Engineer: The target is an archaeal translation initiation factor IF2/IF5 domain-containing protein. Its site combines a greasy helical face with strands and loops bearing charges and backbone polar groups. How does one small binder suit both? We start from a 76-residue minibinder.

Target: MLVIEINDKEYSELLDRAFSKLPTLEAEKSDFVIPTVESMVQGNKTIIRNMAIIADKARRDVSDIARYLSREFGVPTSMEDQRLVLTGKFAQEQLDKEIHKYFETYVICRECHKPDTHLENAGRGMLMLVCEACGARYGLKNY

Starting binder: MDLSKLRLVLYYILKHSDISDKDREIIKKWIDAYDMLRPGEDTGLMSKKKMKELKKIIKNLKREIYFILLKFVANQ

Backbone model:
């Protein structure tokens, strides 16, 4: 049998050619839009009116996202009907930034960039993201 | 070499290409090893011995995966 030496540059170039022939991945990536936070400040509280829509788009429980926001802002949160109430005054831009960070870290698969994922508790302060579209599994820090 | 990009291509080939049973098993073995290695590195829960074993599996399949990619590119 011939032993063929394969240099890394030739392999990477071949991989790039093969990747360019995949018909659907980039188009599907462009279809997902992270919801914009709709919020208002009311006294010493901030109300997110569309938290149920955000959670539905993420395919997550509202309580999971609320726990993330409570930790990131260091404030208590509560649910009132379909609205999330944070203690403290936060600009809509601050909330948008954290919601985008949540989606990019805990919802969108870093391998295929699709949002069709769920989280499993991996113990010891770790979560496992599982992608239903490409089958990827990788660890994340629990929130 | 971008192993994450390689996984995406191999997963596509596995799901959408008419490939031999041998090539199918090679791709599955590669993906299984990569997927175990990835969480082990991120979590720190996997022994260094097991991680070396998985890295060796990926390295040993390099030539076979290369020829699978060649066939895929040639057939498209």
């Amino acid at each position: 049998m011939l032993v063929i030496e394969i240099n890394d540059k030739e392999y990477s170039e071949l991989l790039d050619r093969a990747f360019s022939k995949l018909p659907t991945l980039e188009a599907e990536k462009s279809d997902f839009v992270i919801p914009t936070v709709e919020s208002m400040v009311q006294g010493n509280k901030t109300i997110i009116r569309n938290m149920a829509i955000i959670a539905d788009k993420a395919r997550r429980d509202v309580s999971d996202i609320a726990r993330y926001l409570s930790r990131e802002f260091g404030v208590p949160t509560s649910m009132e009907d379909q609205r999330l109430v944070l203690t403290g005054k936060f600009a809509q831009e601050q909330l948008d930034k954290e919601i985008h960070k949540y989606f990019e870290t805990y919802v969108i698969c870093r391998e295929c960039h699709k949002p069709d994922t769920h989280l499993e508790n991996a113990g010891r302060g770790m979560l496992m993201l599982v992608c239903e579209a490409c089958g990827a599994r990788y660890g994340l820090k629990n929130y | 070499m971008d192993l994450s990009k390689l996984r995406l291509v191999l997963y596509y080939i596995l799901k959408h290409s008419d490939i031999s049973d041998k090539d199918r098993e090679i791709i599955k073995k590669w993906i299984d090893a990569y997927d175990m290695l990835r969480p082990g590195e991120d979590t720190g829960l996997m022994s260094k011995k097991k991680m070396k074993e998985l890295k060796k599996i990926i390295k040993n399949l390099k030539r076979e995966i290369y020829f699978i990619l060649l066939k895929f590119v040639a057939n498209q």

Analyst: It has to bury nonpolar surface while finding partners for any polar groups it covers. Every structure and outcome here is a computed prediction, unconfirmed by experiment.

Engineer: What happens on swapping lysine 5 to phenylalanine, in the binder's first helix?

Analyst: That is expected to reduce affinity. Lys5 lies against the target's Leu15 and Phe19 and forms a salt bridge with its Asp16. Phenylalanine cannot pair with that charge, a plausible cause, though this design has no reliable pose to inspect.

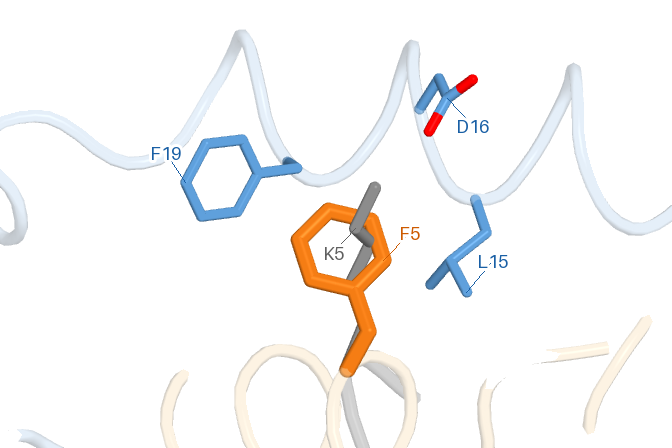
Lysine 5 to phenylalanine, with the old side chain gray, the new one orange, and target Leu15, Asp16 and Phe19 blue. Only one of the repeated predictions is pictured each time, with dashes for its possible hydrogen bonds; the discussion ignores those that don't recur across predictions.

Engineer: And tyrosine 11 to tryptophan, along the same helix?

Analyst: Expected affinity hardly moves. Tyrosine touches target Cys134; tryptophan also reaches Gly135 and hydrogen-bonds to the backbone of Ala133 and Cys134. The extra contacts bring no evident benefit, so tyrosine stays.

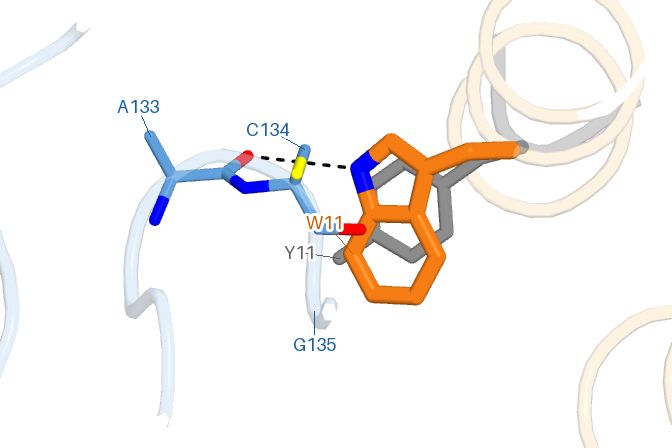
Tyrosine 11 to tryptophan, beside target Ala133, Cys134 and Gly135.

Engineer: What about tyrosine 34 to arginine, in the second helix?

Analyst: It is expected to bind about as well, and is not kept. A hydrogen bond to target Glu111 becomes a salt bridge, apparently an even trade.

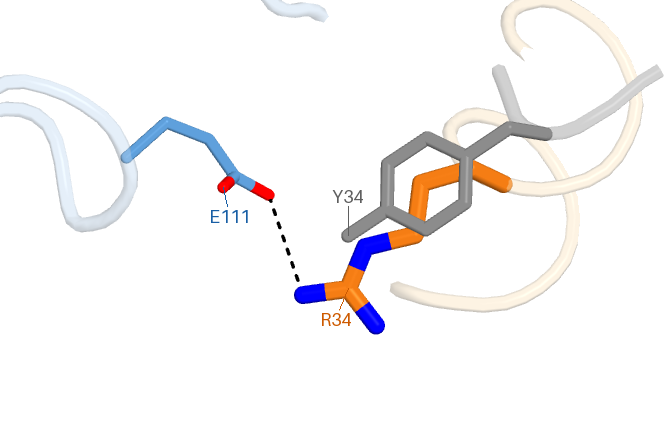
Tyrosine 34 to arginine, with target Glu111.

Engineer: Take arginine 7 to tyrosine, leucine 8 to arginine and aspartate 42 to glutamate together.

Analyst: That design is expected to be a weaker binder. Originally, binder Arg7 bonds to the target backbone at Cys134 and Gly135, Leu8 rests on target Glu111 and Cys112, and Asp42 pairs with target Arg110. The new pose is uncertain, and no single swap can be blamed.

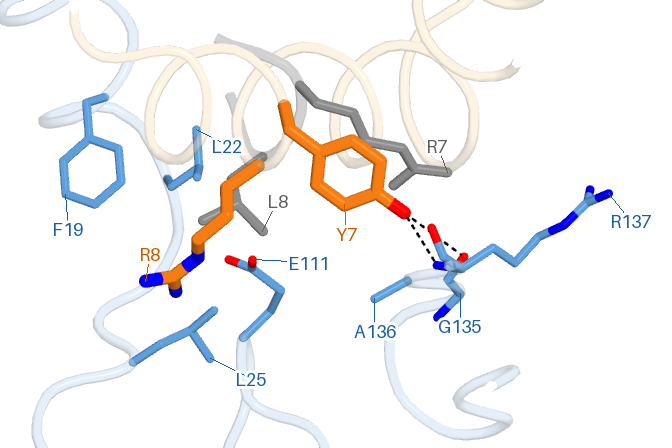
Arginine 7 to tyrosine and leucine 8 to arginine, with target residues including Phe19, Glu111 and Gly135.

Engineer: How does arginine 7 to phenylalanine fare alone?

Analyst: Predicted affinity is about level, so arginine remains. The ring gives up the backbone hydrogen bonds but lies across target Cys134, Gly135 and Ala136, suggesting that packing can substitute for them.

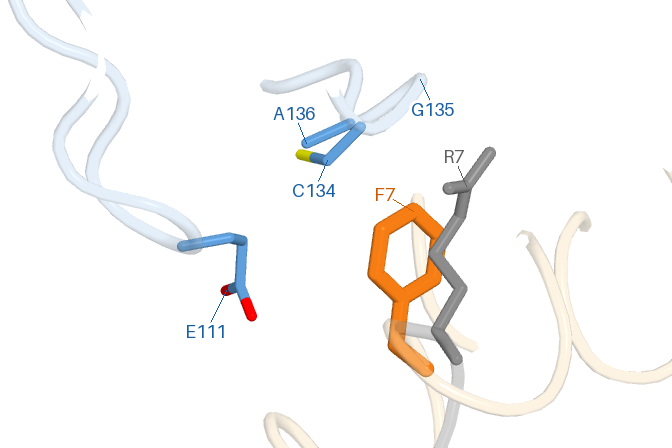
Arginine 7 to phenylalanine, near target Glu111, Cys134, Gly135 and Ala136.

Engineer: And tyrosine 11 to glutamine?

Analyst: No real change in affinity is expected, and the start remains the working design. Glutamine only grazes target Cys134, while other contacts shift both ways. With tryptophan also neutral, this position seems tolerant.

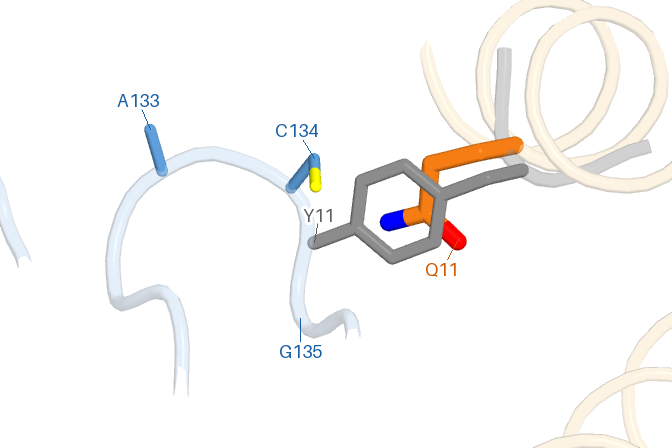
Tyrosine 11 to glutamine, beside target Ala133, Cys134 and Gly135.

Engineer: What of arginine 7 to glutamate, leucine 45 to phenylalanine and tyrosine 66 to methionine?

Analyst: They are expected to reduce affinity sharply, and no dependable pose emerges. Beforehand, the binder's loop residue Leu45 touches target Arg124, and its third-helix Tyr66 covers target Ile6, Tyr11 and Leu14. Disturbed packing could matter, as could placing an acid near target Glu111, but the effects are inseparable.

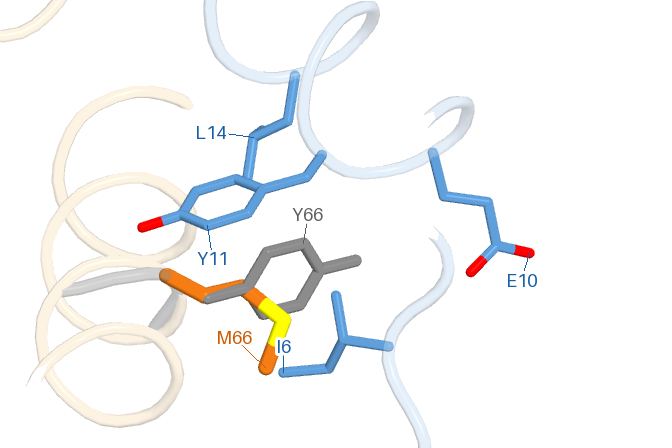
Tyrosine 66 to methionine, laid onto the earlier design's pose, with target Ile6, Glu10, Tyr11 and Leu14.

Engineer: Valine 9 to glutamine, in the first helix?

Analyst: A far weaker binder is expected. Val9 nestles among the target's Leu15, Ala18, Phe19 and Leu22. This design cannot be placed with confidence, but a longer, polar side chain probably suits that oily patch poorly.

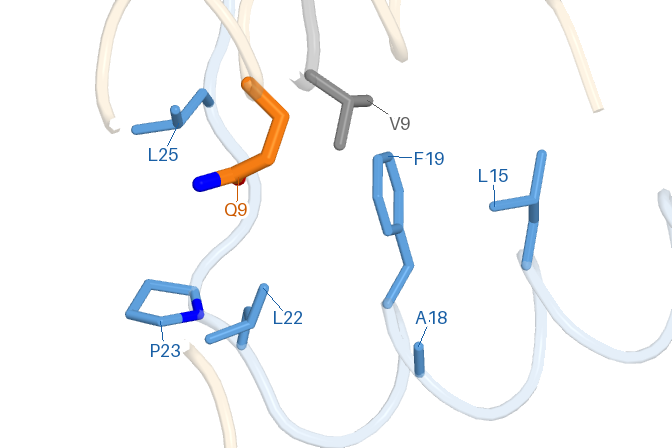
Valine 9 to glutamine, with target residues including Leu15, Ala18, Phe19 and Leu22.

Engineer: Aspartate 35 to asparagine, in the second helix?

Analyst: This is expected to enhance affinity greatly, and it becomes the working design. Aspartate scarcely reaches target Gly135 and Arg137, whereas asparagine hydrogen-bonds to the Gly135 backbone and leans on Arg137. The two are nearly the same size, so the likely advantage is a neutral amide that can donate a hydrogen bond. Binder Arg7 also trades its bond to target Gly135 for a salt bridge with Glu111.

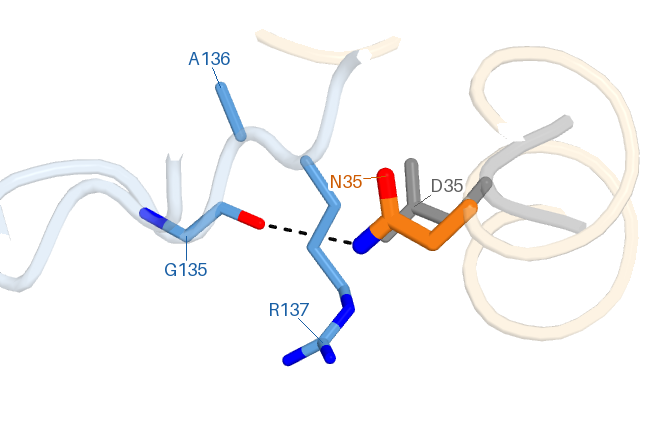
Aspartate 35 to asparagine, beside target Gly135, Ala136 and Arg137.

Engineer: Now arginine 7 to glutamine, tyrosine 11 to arginine and arginine 63 to tyrosine?

Analyst: Together they are expected to make a much weaker binder. Position 7 loses its salt bridge to target Glu111 and its bond to the Cys134 backbone; position 63, in the third helix, loses a bond to the backbone of target Leu2. The binder's new Arg11 bonds to target Cys134, apparently without compensating.

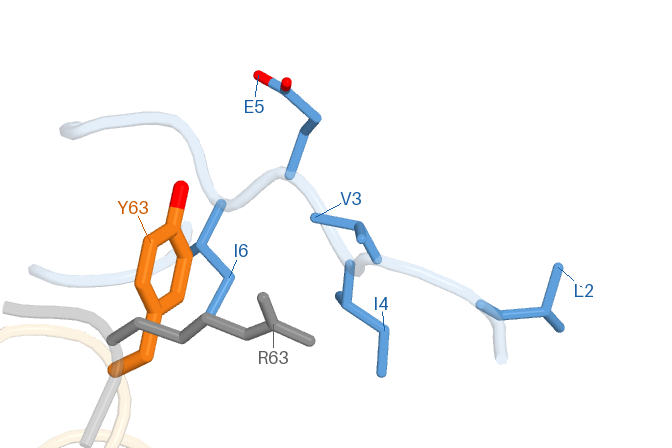
Arginine 63 to tyrosine, alongside target Leu2 through Ile6.

Engineer: How about methionine 1 to proline, proline 39 to valine and phenylalanine 72 to tryptophan?

Analyst: That design is expected to be a stronger binder, and all three swaps carry forward. In the second helix, Val39 keeps proline's contacts with target Met128 and Arg137 and adds Tyr138. Binder Pro1 retains target Tyr11 but leaves Leu15, while Trp72, in the third helix, keeps target Ala18 and exchanges Leu22 for Lys21. Fuller packing on the strands may help, though no swap is isolated.

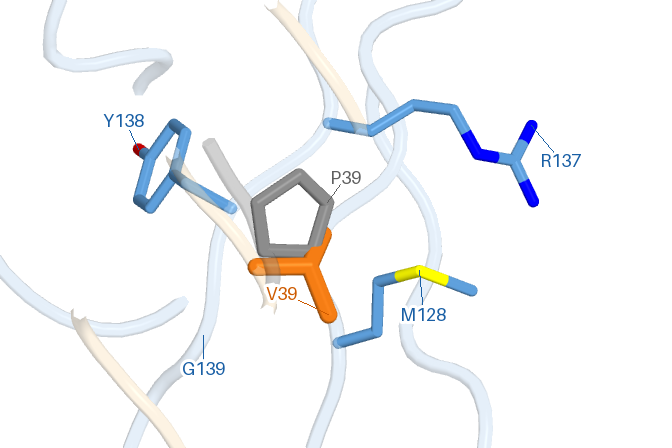
Proline 39 to valine, with target Met128, Arg137, Tyr138 and Gly139.

Engineer: And leucine 8 to asparagine, tyrosine 12 to glutamine and phenylalanine 67 to tryptophan?

Analyst: These are expected to reduce affinity. Position 8 loses target Phe19, and position 67 loses target Ile4. Binder Gln12 gains a bond to the backbone of target Ala133, but the lost nonpolar contact may outweigh it.

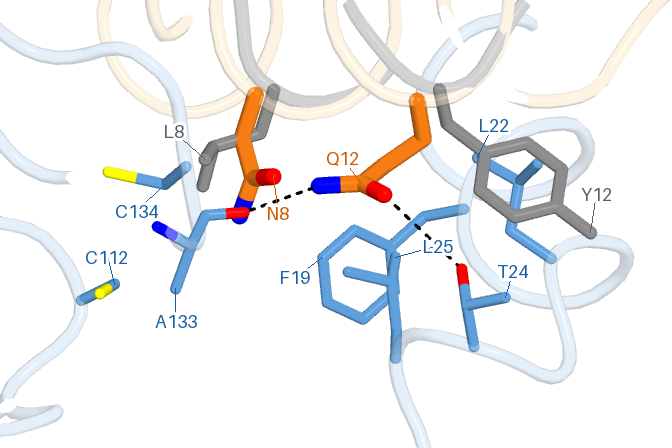
Leucine 8 to asparagine and tyrosine 12 to glutamine, with target residues including Phe19, Leu22, Ala133 and Cys134.

Engineer: What about leucine 8 to threonine, arginine 38 to leucine and isoleucine 65 to leucine?

Analyst: The result is expected to be a far weaker binder. Position 8 keeps target Phe19 but loses Cys134, position 38 gives up its salt bridge to target Glu111, and position 65 still only brushes target Tyr11. Binder Val39 also loses target Met128 and Arg137, so the damage may be spread out.

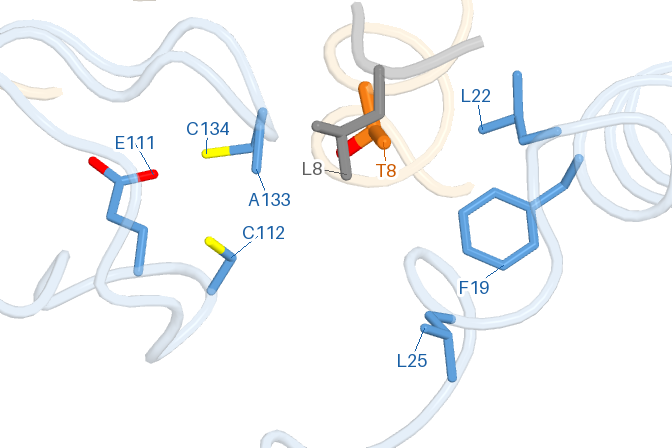
Leucine 8 to threonine, with target residues including Phe19, Glu111 and Cys134.

Engineer: And arginine 38 to serine alone?

Analyst: It is expected to enhance affinity and joins the working design. In the second helix, Arg38 pairs with target Glu111 but sits close to the target's positive Arg110. Serine instead touches target Tyr138, and binder Asn35 gains a bond to the backbone of target Arg137. Relief of repulsion or crowding may outweigh the salt bridge, whose loss alone therefore seems unlikely to explain the design containing Leu38.

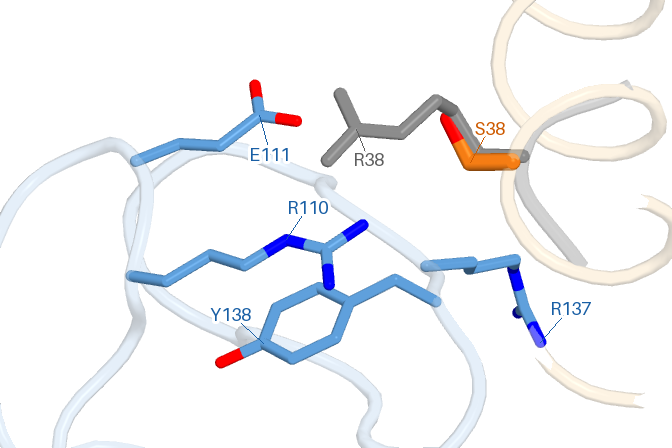
Arginine 38 to serine, near target Arg110, Glu111, Arg137 and Tyr138.

Engineer: Take lysine 5 to asparagine, asparagine 35 to aspartate and leucine 69 to isoleucine.

Analyst: A weaker binder is expected. Position 5 loses target Leu15 and Asp16, position 35 loses its backbone hydrogen bonds, and position 69, in the third helix, keeps target Leu14 but not Leu15 or Ala18. The reversal at 35 probably contributes, given its earlier effect alone.

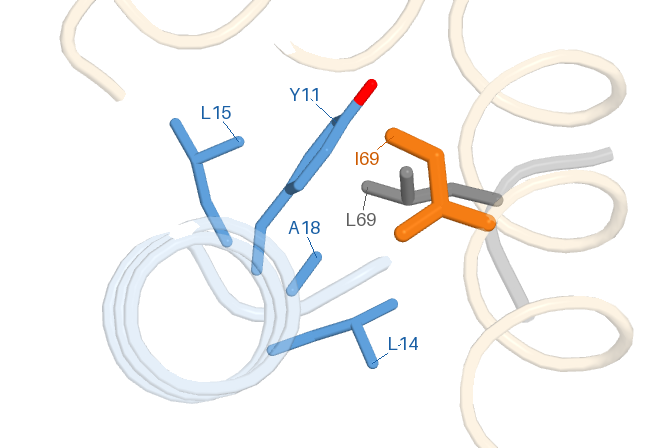
Leucine 69 to isoleucine, beside target Tyr11, Leu14, Leu15 and Ala18.

Engineer: Proline 1 to valine, at the binder's tip?

Analyst: Affinity is expected to stay about the same, so proline remains. Valine adds target Ser12 and Leu15 to the Tyr11 contact, but packing at this chain end seems to matter little.

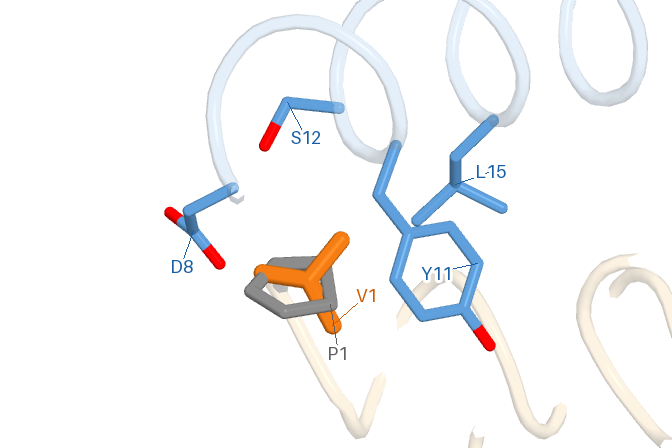
Proline 1 to valine, with target Asp8, Tyr11, Ser12 and Leu15.

Engineer: Which design is best overall?

Analyst: The one carrying Pro1, Asn35, Ser38, Val39 and Trp72. Its interface is confidently predicted, and it is expected to be a far stronger binder than the start.

Final binder: PDLSKLRLVLYYILKHSDISDKDREIIKKWIDAYNMLSVGEDTGLMSKKKMKELKKIIKNLKREIYFILLKWVANQ

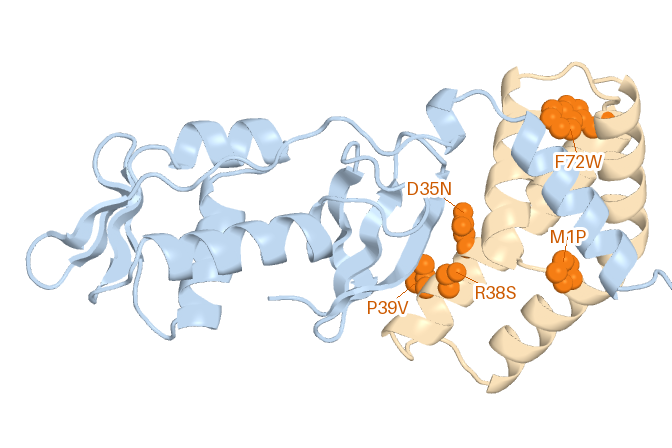
The final complex, with the target pale blue, the binder pale orange, and side chains that differ from the start as orange spheres.

Engineer: So what does this target want from a binder?

Analyst: Against its helical face, the predictions favor nonpolar packing from binder Val9, with Leu8, Tyr66 and Leu69 probably helping, although those three change only in combinations. Binder Lys5 supplies both packing and a charge partner for target Asp16.

Along the target's strands, they favor a neutral hydrogen-bond donor at binder position 35 and a small serine at 38, possibly aided by valine at 39. Position 7 accepts arginine or, in the starting design, phenylalanine, while extra contacts at 1 and 11 buy little. They disfavor a polar side chain like glutamine at 9, an acid at 35, phenylalanine at 5, and arginine at 38 beside the target's Arg110.